User: The starting design is an 85-residue minibinder against the ATPase component of a bacterial ABC-type uptake system.

Binder: PSIEEQLRRFFRRIFLESRESEEPMVLAIIGKNGSEEEREKVFDIIAEVGKEVAEEIMKKKGYKGIYYIGPDGKKKIKFKKLEKQ

Target: MADLRAQAWQTLSGGERQRVHIARALAQSPRVMFLDEPTNHLDIHHQIEILRMVRRLDLTSIIALHDLNLAAMFCDRIVVLQAGTVAACGTPAEVLTQTLLRKVFRVEAEVSFGPEPGQPHIRFSGV

Folding the sequences together gives this model.
């Protein structure tokens, strides 16, 4: 079993190494899986492919993500961390609000809903 | 290593990274086929680890943690700077 050291863990990004990580996690514990920024350095096509694959798994996955709209599309719950504390936790609709985007992410944005009920969509308009 | 131990180790690293970064971090939890009990357990572990890391870091910076009951009835922590001597 090739365990990732904390420092080596931070340097392992990209699609090839993420495939090895995902396969290893699936072999060990099918109930809960952890992915640390598995979409990092991937184009949008591959980012969506990974998230679709994860969503289809019959297990709970915990994924660090960059893209808020991808999080809204694929996840059931979101936890937002700021400066080592939980800034928000809940469903995408409860968490991804204009207020949170302005206060925590320091962006101006418009939040709309659909086509899925309770699925927010964020249109960034400035800083 | 148990799944709970793996969860705690992962979240500890994430909270430490969040502390060192100026940017917020997002954890997406995907598991519409998983049990509600398992998801609640994951949230409990997240909350526990977050408090432990926050207290550890703030103590090293000369703060002490003060626990109180929030308006939602839940136990919370805030930090006050210790006076230097």
């Amino acid at each position: 079993m090739a365990d990732l050291r904390a420092q080596a863990w931070q340097t392992l990004s990209g699609g090839e190494r993420q495939r090895v990580h995902i396969a290893r996690a699936l072999a060990q514990s099918p109930r809960v899986m952890f992915l640390d920024e598995p979409t990092n350095h991937l184009d949008i096509h591959h980012q969506i492919e990974i998230l679709r694959m994860v969503r289809r798994l019959d297990l709970t996955s915990i994924i660090a993500l960059h893209d808020l709209n991808l999080a809204a599309m694929f996840c059931d719950r979101i936890v937002v961390l700021q400066a080592g504390t939980v800034a928000a936790c809940g469903t995408p609709a409860e968490v991804l609000t204009q207020t949170l985007l302005r206060k925590v992410f320091r962006v101006e944005a418009e939040v709309s809903f659909g086509p899925e009920p309770g699925q927010p969509h964020i249109r960034f308009s400035g800083v | 290593p148990s799944i709970e131990e793996q969860l705690r180790r992962f979240f500890r690293r994430i909270f430490l990274e969040s502390r060192e970064s100026e940017e917020p971090m997002v954890l997406a939890i995907i598991g519409k086929n998983g049990s509600e009990e398992e998801r609640e357990k994951v949230f409990d572990i997240i909350a526990e680890v977050g408090k432990e890391v926050a207290e550890e870091i703030m103590k090293k910076k000369g703060y002490k943690g003060i626990y109180y009951i929030g308006p939602d009835g839940k136990k919370k922590i805030k930090f006050k700077k210790l006076e230097k001597q």

How does it sit?

Expert: Binder residues 25 to 30 form a strand that pairs with target S61 to L65 on one side and D76 to L81 on the other. The binder's first helix covers target F34, I62 and L81, and its second reaches R77 and V79. Every structure and binding effect here is computed, not measured. Each mutant is compared with the template, the best design so far, and replaces it only if predicted affinity improves.

User: What does F15P/A28I do to the binder?

Expert: Predicted affinity is far lower, and the binder cannot be placed reliably. Binder F15 had covered target L81 and G84 to V86, while binder A28 sat against target L65 and C75. Proline probably disrupts the helix, and isoleucine may crowd the paired strands.

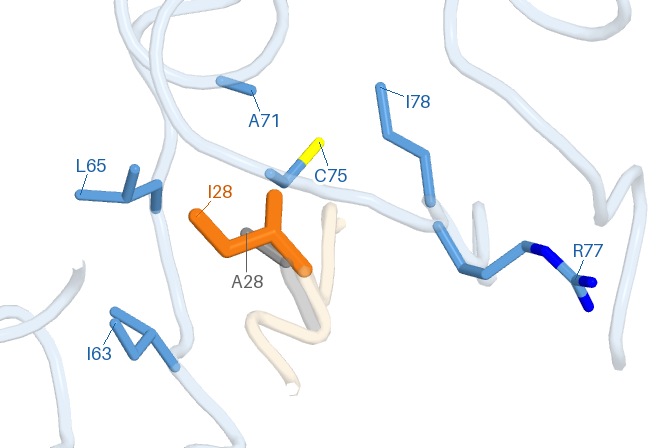
A28I beside target L65 and C75, with the old side chain gray, the new one orange and target residues blue. Here and below, any dashes link polar atoms that lie close in one sampled model; the description keeps to bonds found in a majority of the models.

User: And S18L/P24V?

Expert: This mutant is expected to reduce affinity sharply. Leucine still touches target L81 but loses serine's hydrogen bonds to the A83 and G84 backbone, a plausible cause. Valine keeps proline's contacts with target V104 and F105 and adds Q82, though it may share the blame.

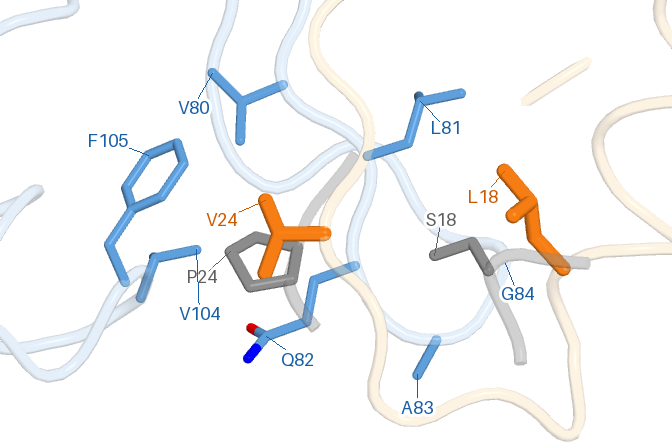
S18L and P24V near target L81 to G84, V104 and F105.

User: How does E17Q/N33K fare?

Expert: Predicted affinity is essentially unchanged. E17Q removes a negative charge near target D36, while N33K gives up contact with target D58. The effects may be small or may cancel.

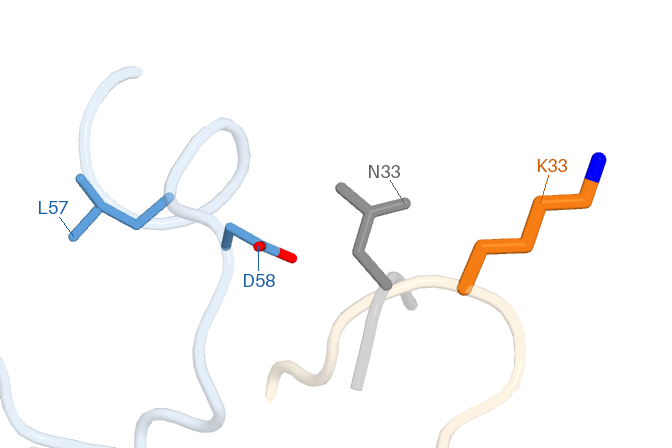
N33K near target L57 and D58.

User: What about F10Y/I14K/G34F?

Expert: Predicted affinity is higher, so this becomes the template. Tyrosine stays on target F34, adds I62 and hydrogen-bonds to D36. Lysine forms a salt bridge with target D36, where isoleucine only grazed L81. The new phenylalanine rests on target R31, V32 and T60, a patch glycine hardly reached. Any of the three could contribute.

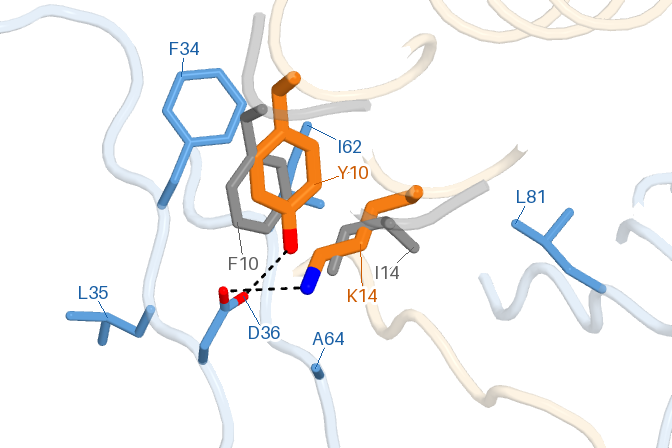
F10Y and I14K around target F34, D36 and I62.

User: What happens with P24K/E36Q?

Expert: The pair is expected to reduce affinity. Lysine keeps the contacts with target V104 and F105 and adds Q82, but glutamine loses the salt bridge from binder E36 to target R77, which may explain the drop.

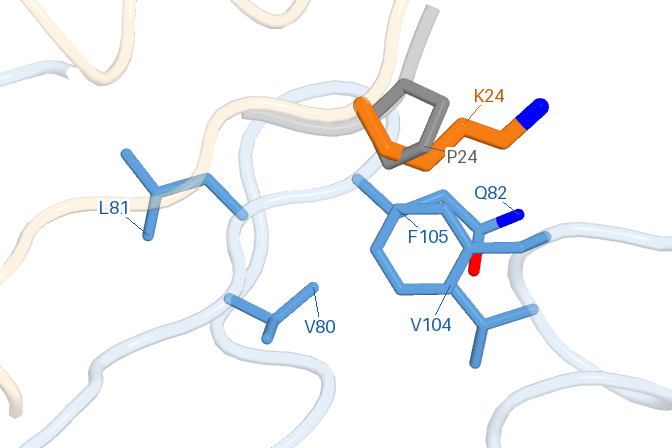
P24K beside target Q82, V104 and F105.

User: And L27E/G31F?

Expert: These mutations are expected to enhance affinity, and both enter the template. Phenylalanine keeps glycine's backbone bond to target D76 and adds packing against T60 and R77. Glutamate preserves the strand pairing but loses leucine's contact with target L81, so G31F seems the likelier contributor.

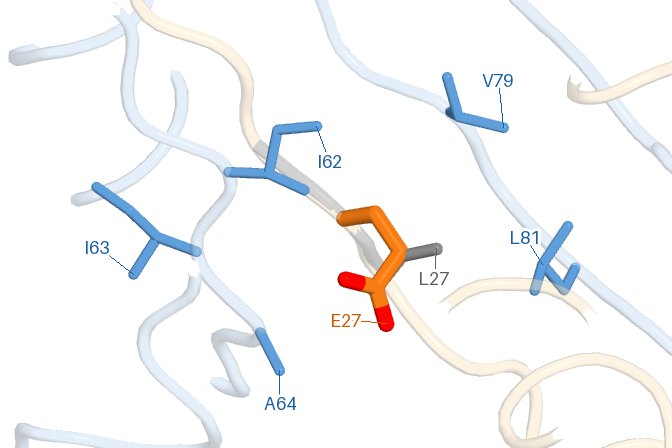
L27E among target A64, V79 and L81.

User: What does I3L/E27L do?

Expert: Predicted affinity holds level. Binder L27 regains target L81, while binder L3 keeps target V32 but loses R31. Position 27 appears to accept either side chain, perhaps because both preserve its backbone bond to target V79.

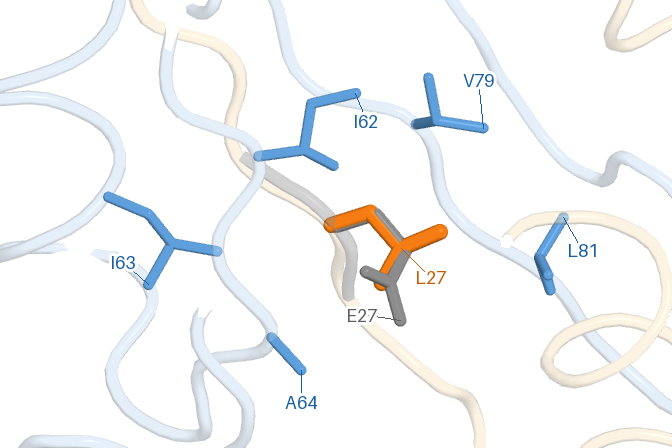
E27L beside target A64, V79 and L81.

User: How about S18N/E27L/A28G?

Expert: There is little change in predicted affinity. Asparagine retains serine's hydrogen bonds to the target backbone at Q82 to G84 and adds L81, which leucine also touches. Glycine loses alanine's contact with target C75 but still pairs with I63.

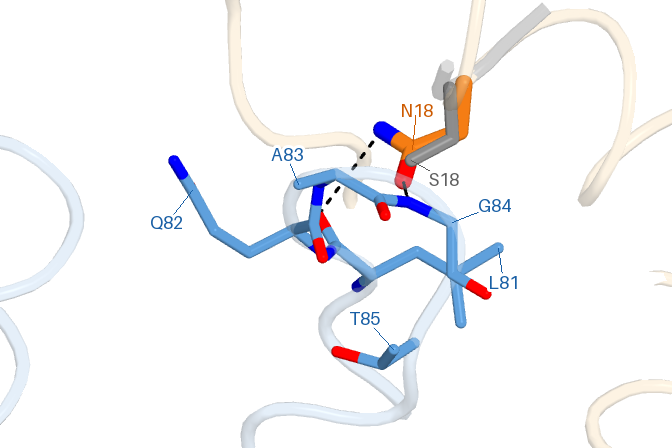
S18N along target L81 to T85.

User: And F15Y/F31L?

Expert: Predicted affinity is about the same. Tyrosine covers the same target patch, L81 and G84 to V86. Leucine trades packing on target T60 and R77 for D76, suggesting that binder position 31 need not be aromatic.

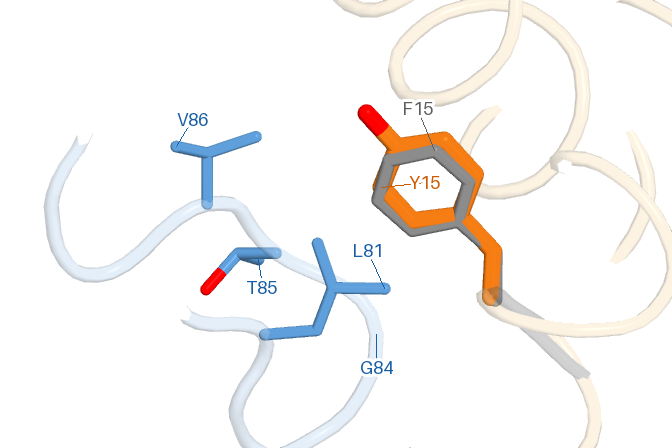
F15Y against target L81, G84, T85 and V86.

User: What comes of K14Y/K32V?

Expert: Predicted affinity is lower, and the binder sits differently. Binder K14 had formed a salt bridge with target D36, and binder K32 had hydrogen-bonded to the target backbone at R55 and L57. Tyrosine now lies on target R77, and valine by Q82, V104 and F105. The lysines may help hold the original arrangement.

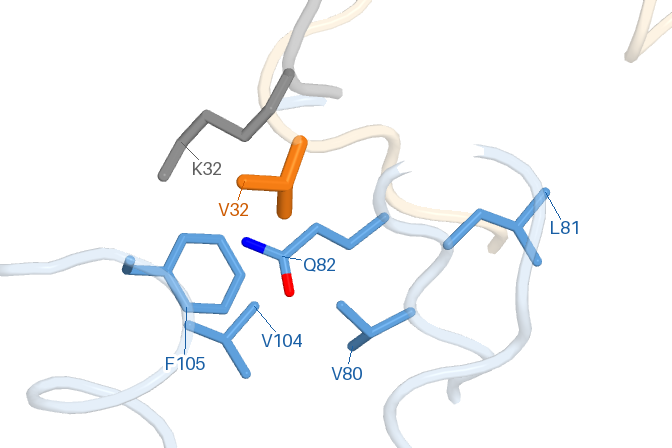
K32V near target Q82, V104 and F105, with the old binder laid onto the new pose.

User: What about R13N/R19Y/I29L?

Expert: No real shift in affinity is predicted. R13N gives up a salt bridge to target D36, R19Y loosens contact with target G84, and I29L keeps the strand pairing while adding packing on target R77. Binder K14 may be partner enough for target D36.

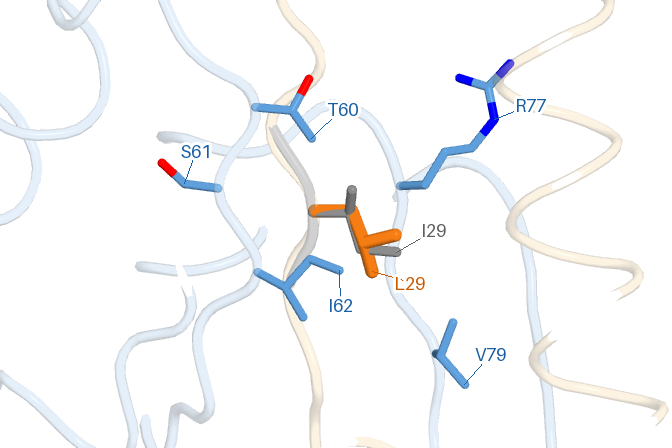
I29L near target I62 and R77.

User: And R13Y/F34Y?

Expert: This mutant roughly matches the template in predicted affinity. The salt bridge from binder R13 to target D36 again seems dispensable. Binder Y34 stays on target T60, though it loses phenylalanine's contacts with target R31 and V32.

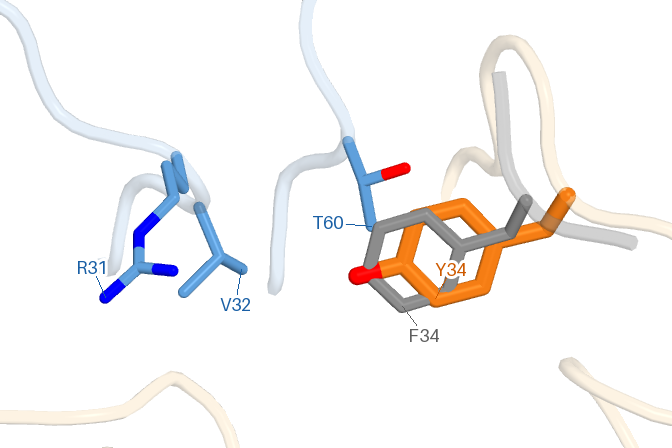
F34Y by target R31, V32 and T60.

User: How does V26S/E27L/F43L fare?

Expert: Affinity is expected to stay similar. Serine exchanges valine's packing on target L68 and F105 for another hydrogen bond to the L65 backbone. Binder L27 regains target L81, while binder L43 loses target V79 but keeps R77 and C89.

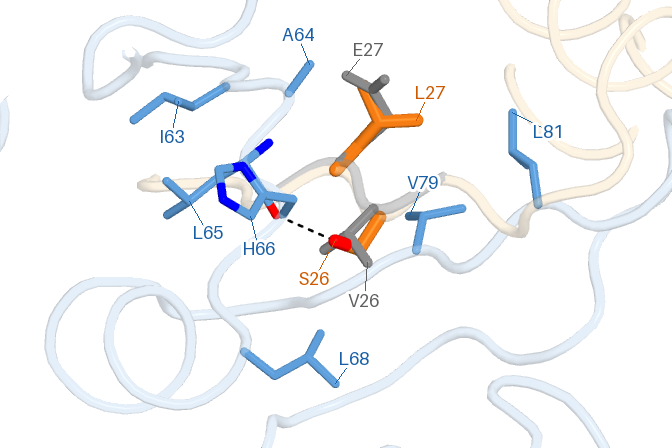
V26S and E27L near target A64, L65, L68 and L81.

User: What does F31K/I46V do?

Expert: It is expected to reduce affinity. Lysine keeps target T60 but loses R77, and the shorter valine only brushes target V79, where isoleucine had packed. Since binder L31 also lacks the target R77 contact, the trouble may be positive charge near that arginine, or I46V.

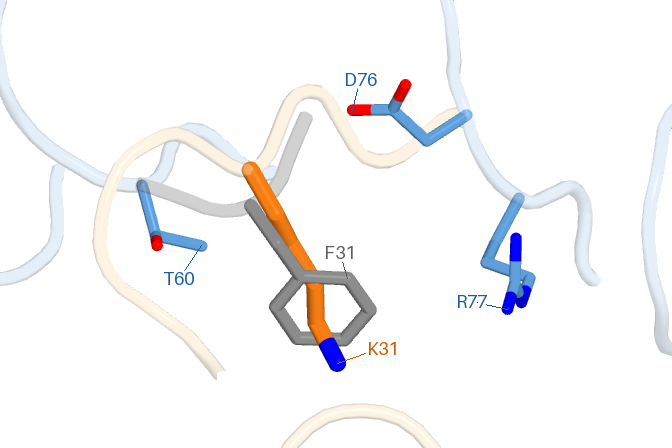
F31K near target T60, D76 and R77.

User: And Q6K/E27L?

Expert: Predicted affinity hardly moves. Lysine lies against target F34 as glutamine did, and leucine's restored contact with target L81 again brings no evident benefit.

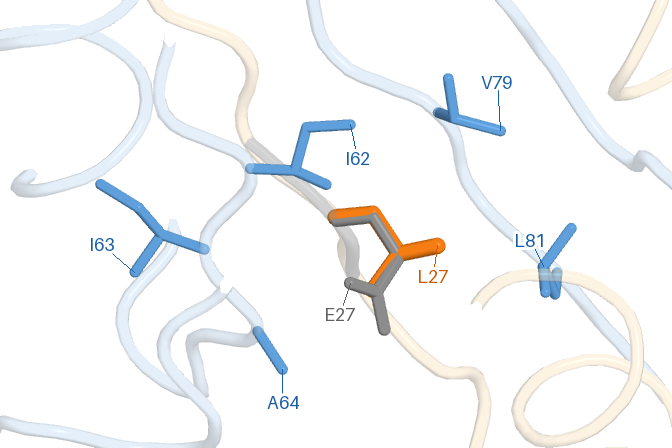
E27L with target A64, V79 and L81.

User: What happens with R19A/K51M?

Expert: Predicted affinity is higher, making this the template. Alanine only skims target G84, where arginine had rested, and binder position 51 has no consistent target contact before or after. The contacts do not explain the gain.

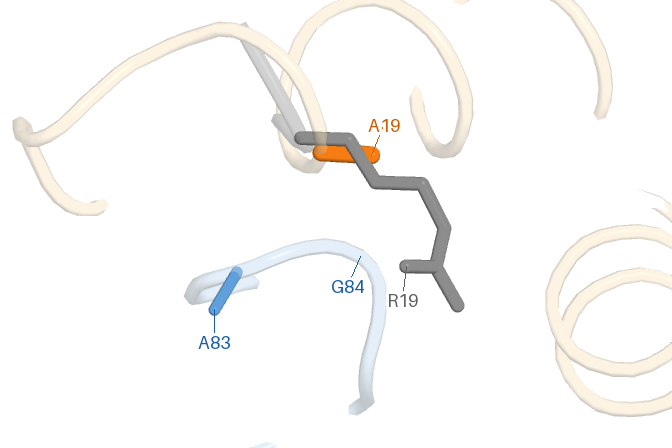
R19A beside target A83 and G84.

User: How about F31R/F34E?

Expert: Predicted affinity is much lower. Arginine keeps the backbone bond to target D76 but loses the packing on T60 and R77. Glutamate hydrogen-bonds to target T60 in place of a ring covering target R31, V32 and T60. Binder E38 also loses its salt bridge to target R31. Charged side chains probably suit these packing positions poorly.

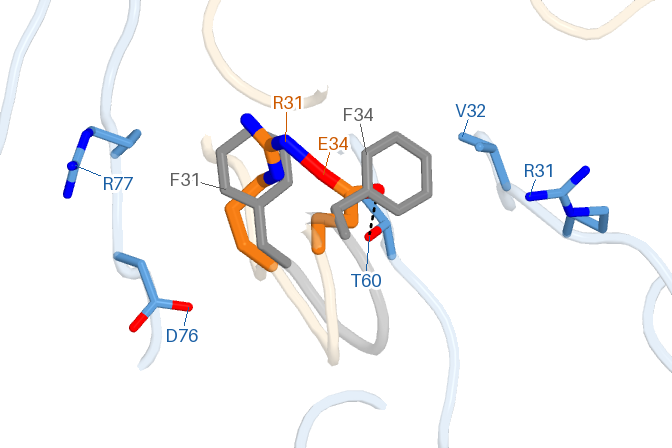
F31R and F34E around target R31, V32, T60 and R77.

User: And L7F/P24N/I29V?

Expert: Predicted affinity is comparable to the template's. Phenylalanine extends leucine's contact with target F34 to V32 and I62. Asparagine stays on target V104 and F105 and adds hydrogen bonds to Q82 and the V104 backbone. Valine preserves the pairing with target D76 and R77.

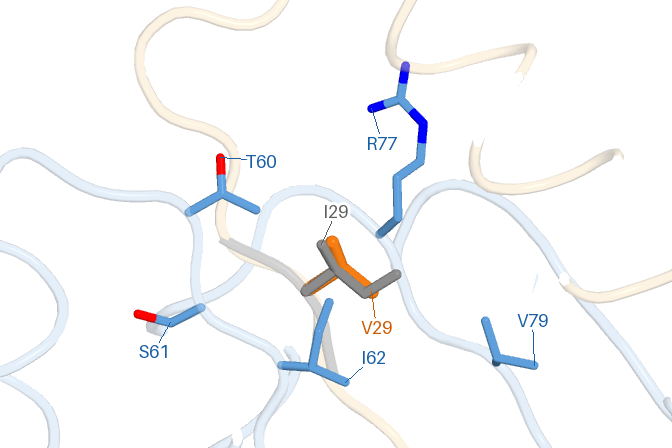
I29V beside target I62 and R77.

User: Which design is best overall?

Expert: The one carrying F10Y/I14K/R19A/L27E/G31F/G34F/K51M, whose predicted affinity is far higher than the starting design's and whose interface is modelled with confidence.

Its sequence: PSIEEQLRRYFRRKFLESAESEEPMVEAIIFKNFSEEEREKVFDIIAEVGMEVAEEIMKKKGYKGIYYIGPDGKKKIKFKKLEKQ

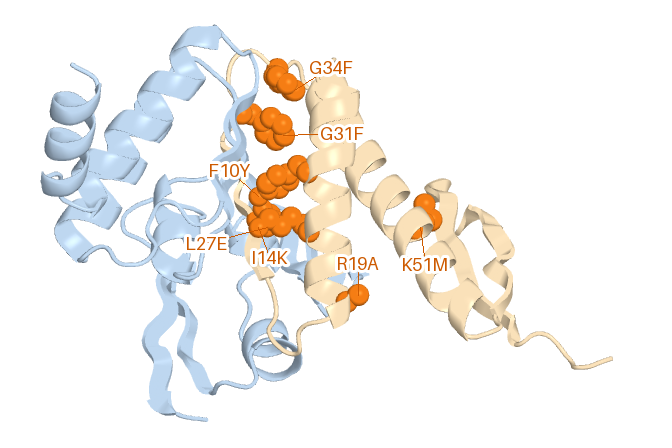
The final complex, with the target pale blue, the binder pale orange and side chains that differ from the start as orange spheres.

User: What does this target want from a binder?

Expert: The predictions favor a strand at binder positions 25 to 30 that pairs with the target on both edges, with I30 packed against target I63, F74 and C75. Several strand side chains can vary: valine or serine at 26, leucine or glutamate at 27, a small residue at 28 and an aliphatic one at 29.

In the binder's following loop, they favor phenylalanine or leucine at 31 and an aromatic ring at 34, near target T60, with lysine at 32 reaching the target backbone. The binder's first helix does best with aromatics at 10 and 15, lysine at 14 facing target D36, and a small hydrogen-bonding residue at 18 for the target backbone around A83. Proline or asparagine fits binder position 24.

Because the mutations come in groups, these individual preferences are inferences. With that caution, the predictions favor avoiding proline at binder position 15, leucine at 18, valine or lysine at 24, bulk at 28, charge at 31 and 34, and the joint loss of K14 and K32.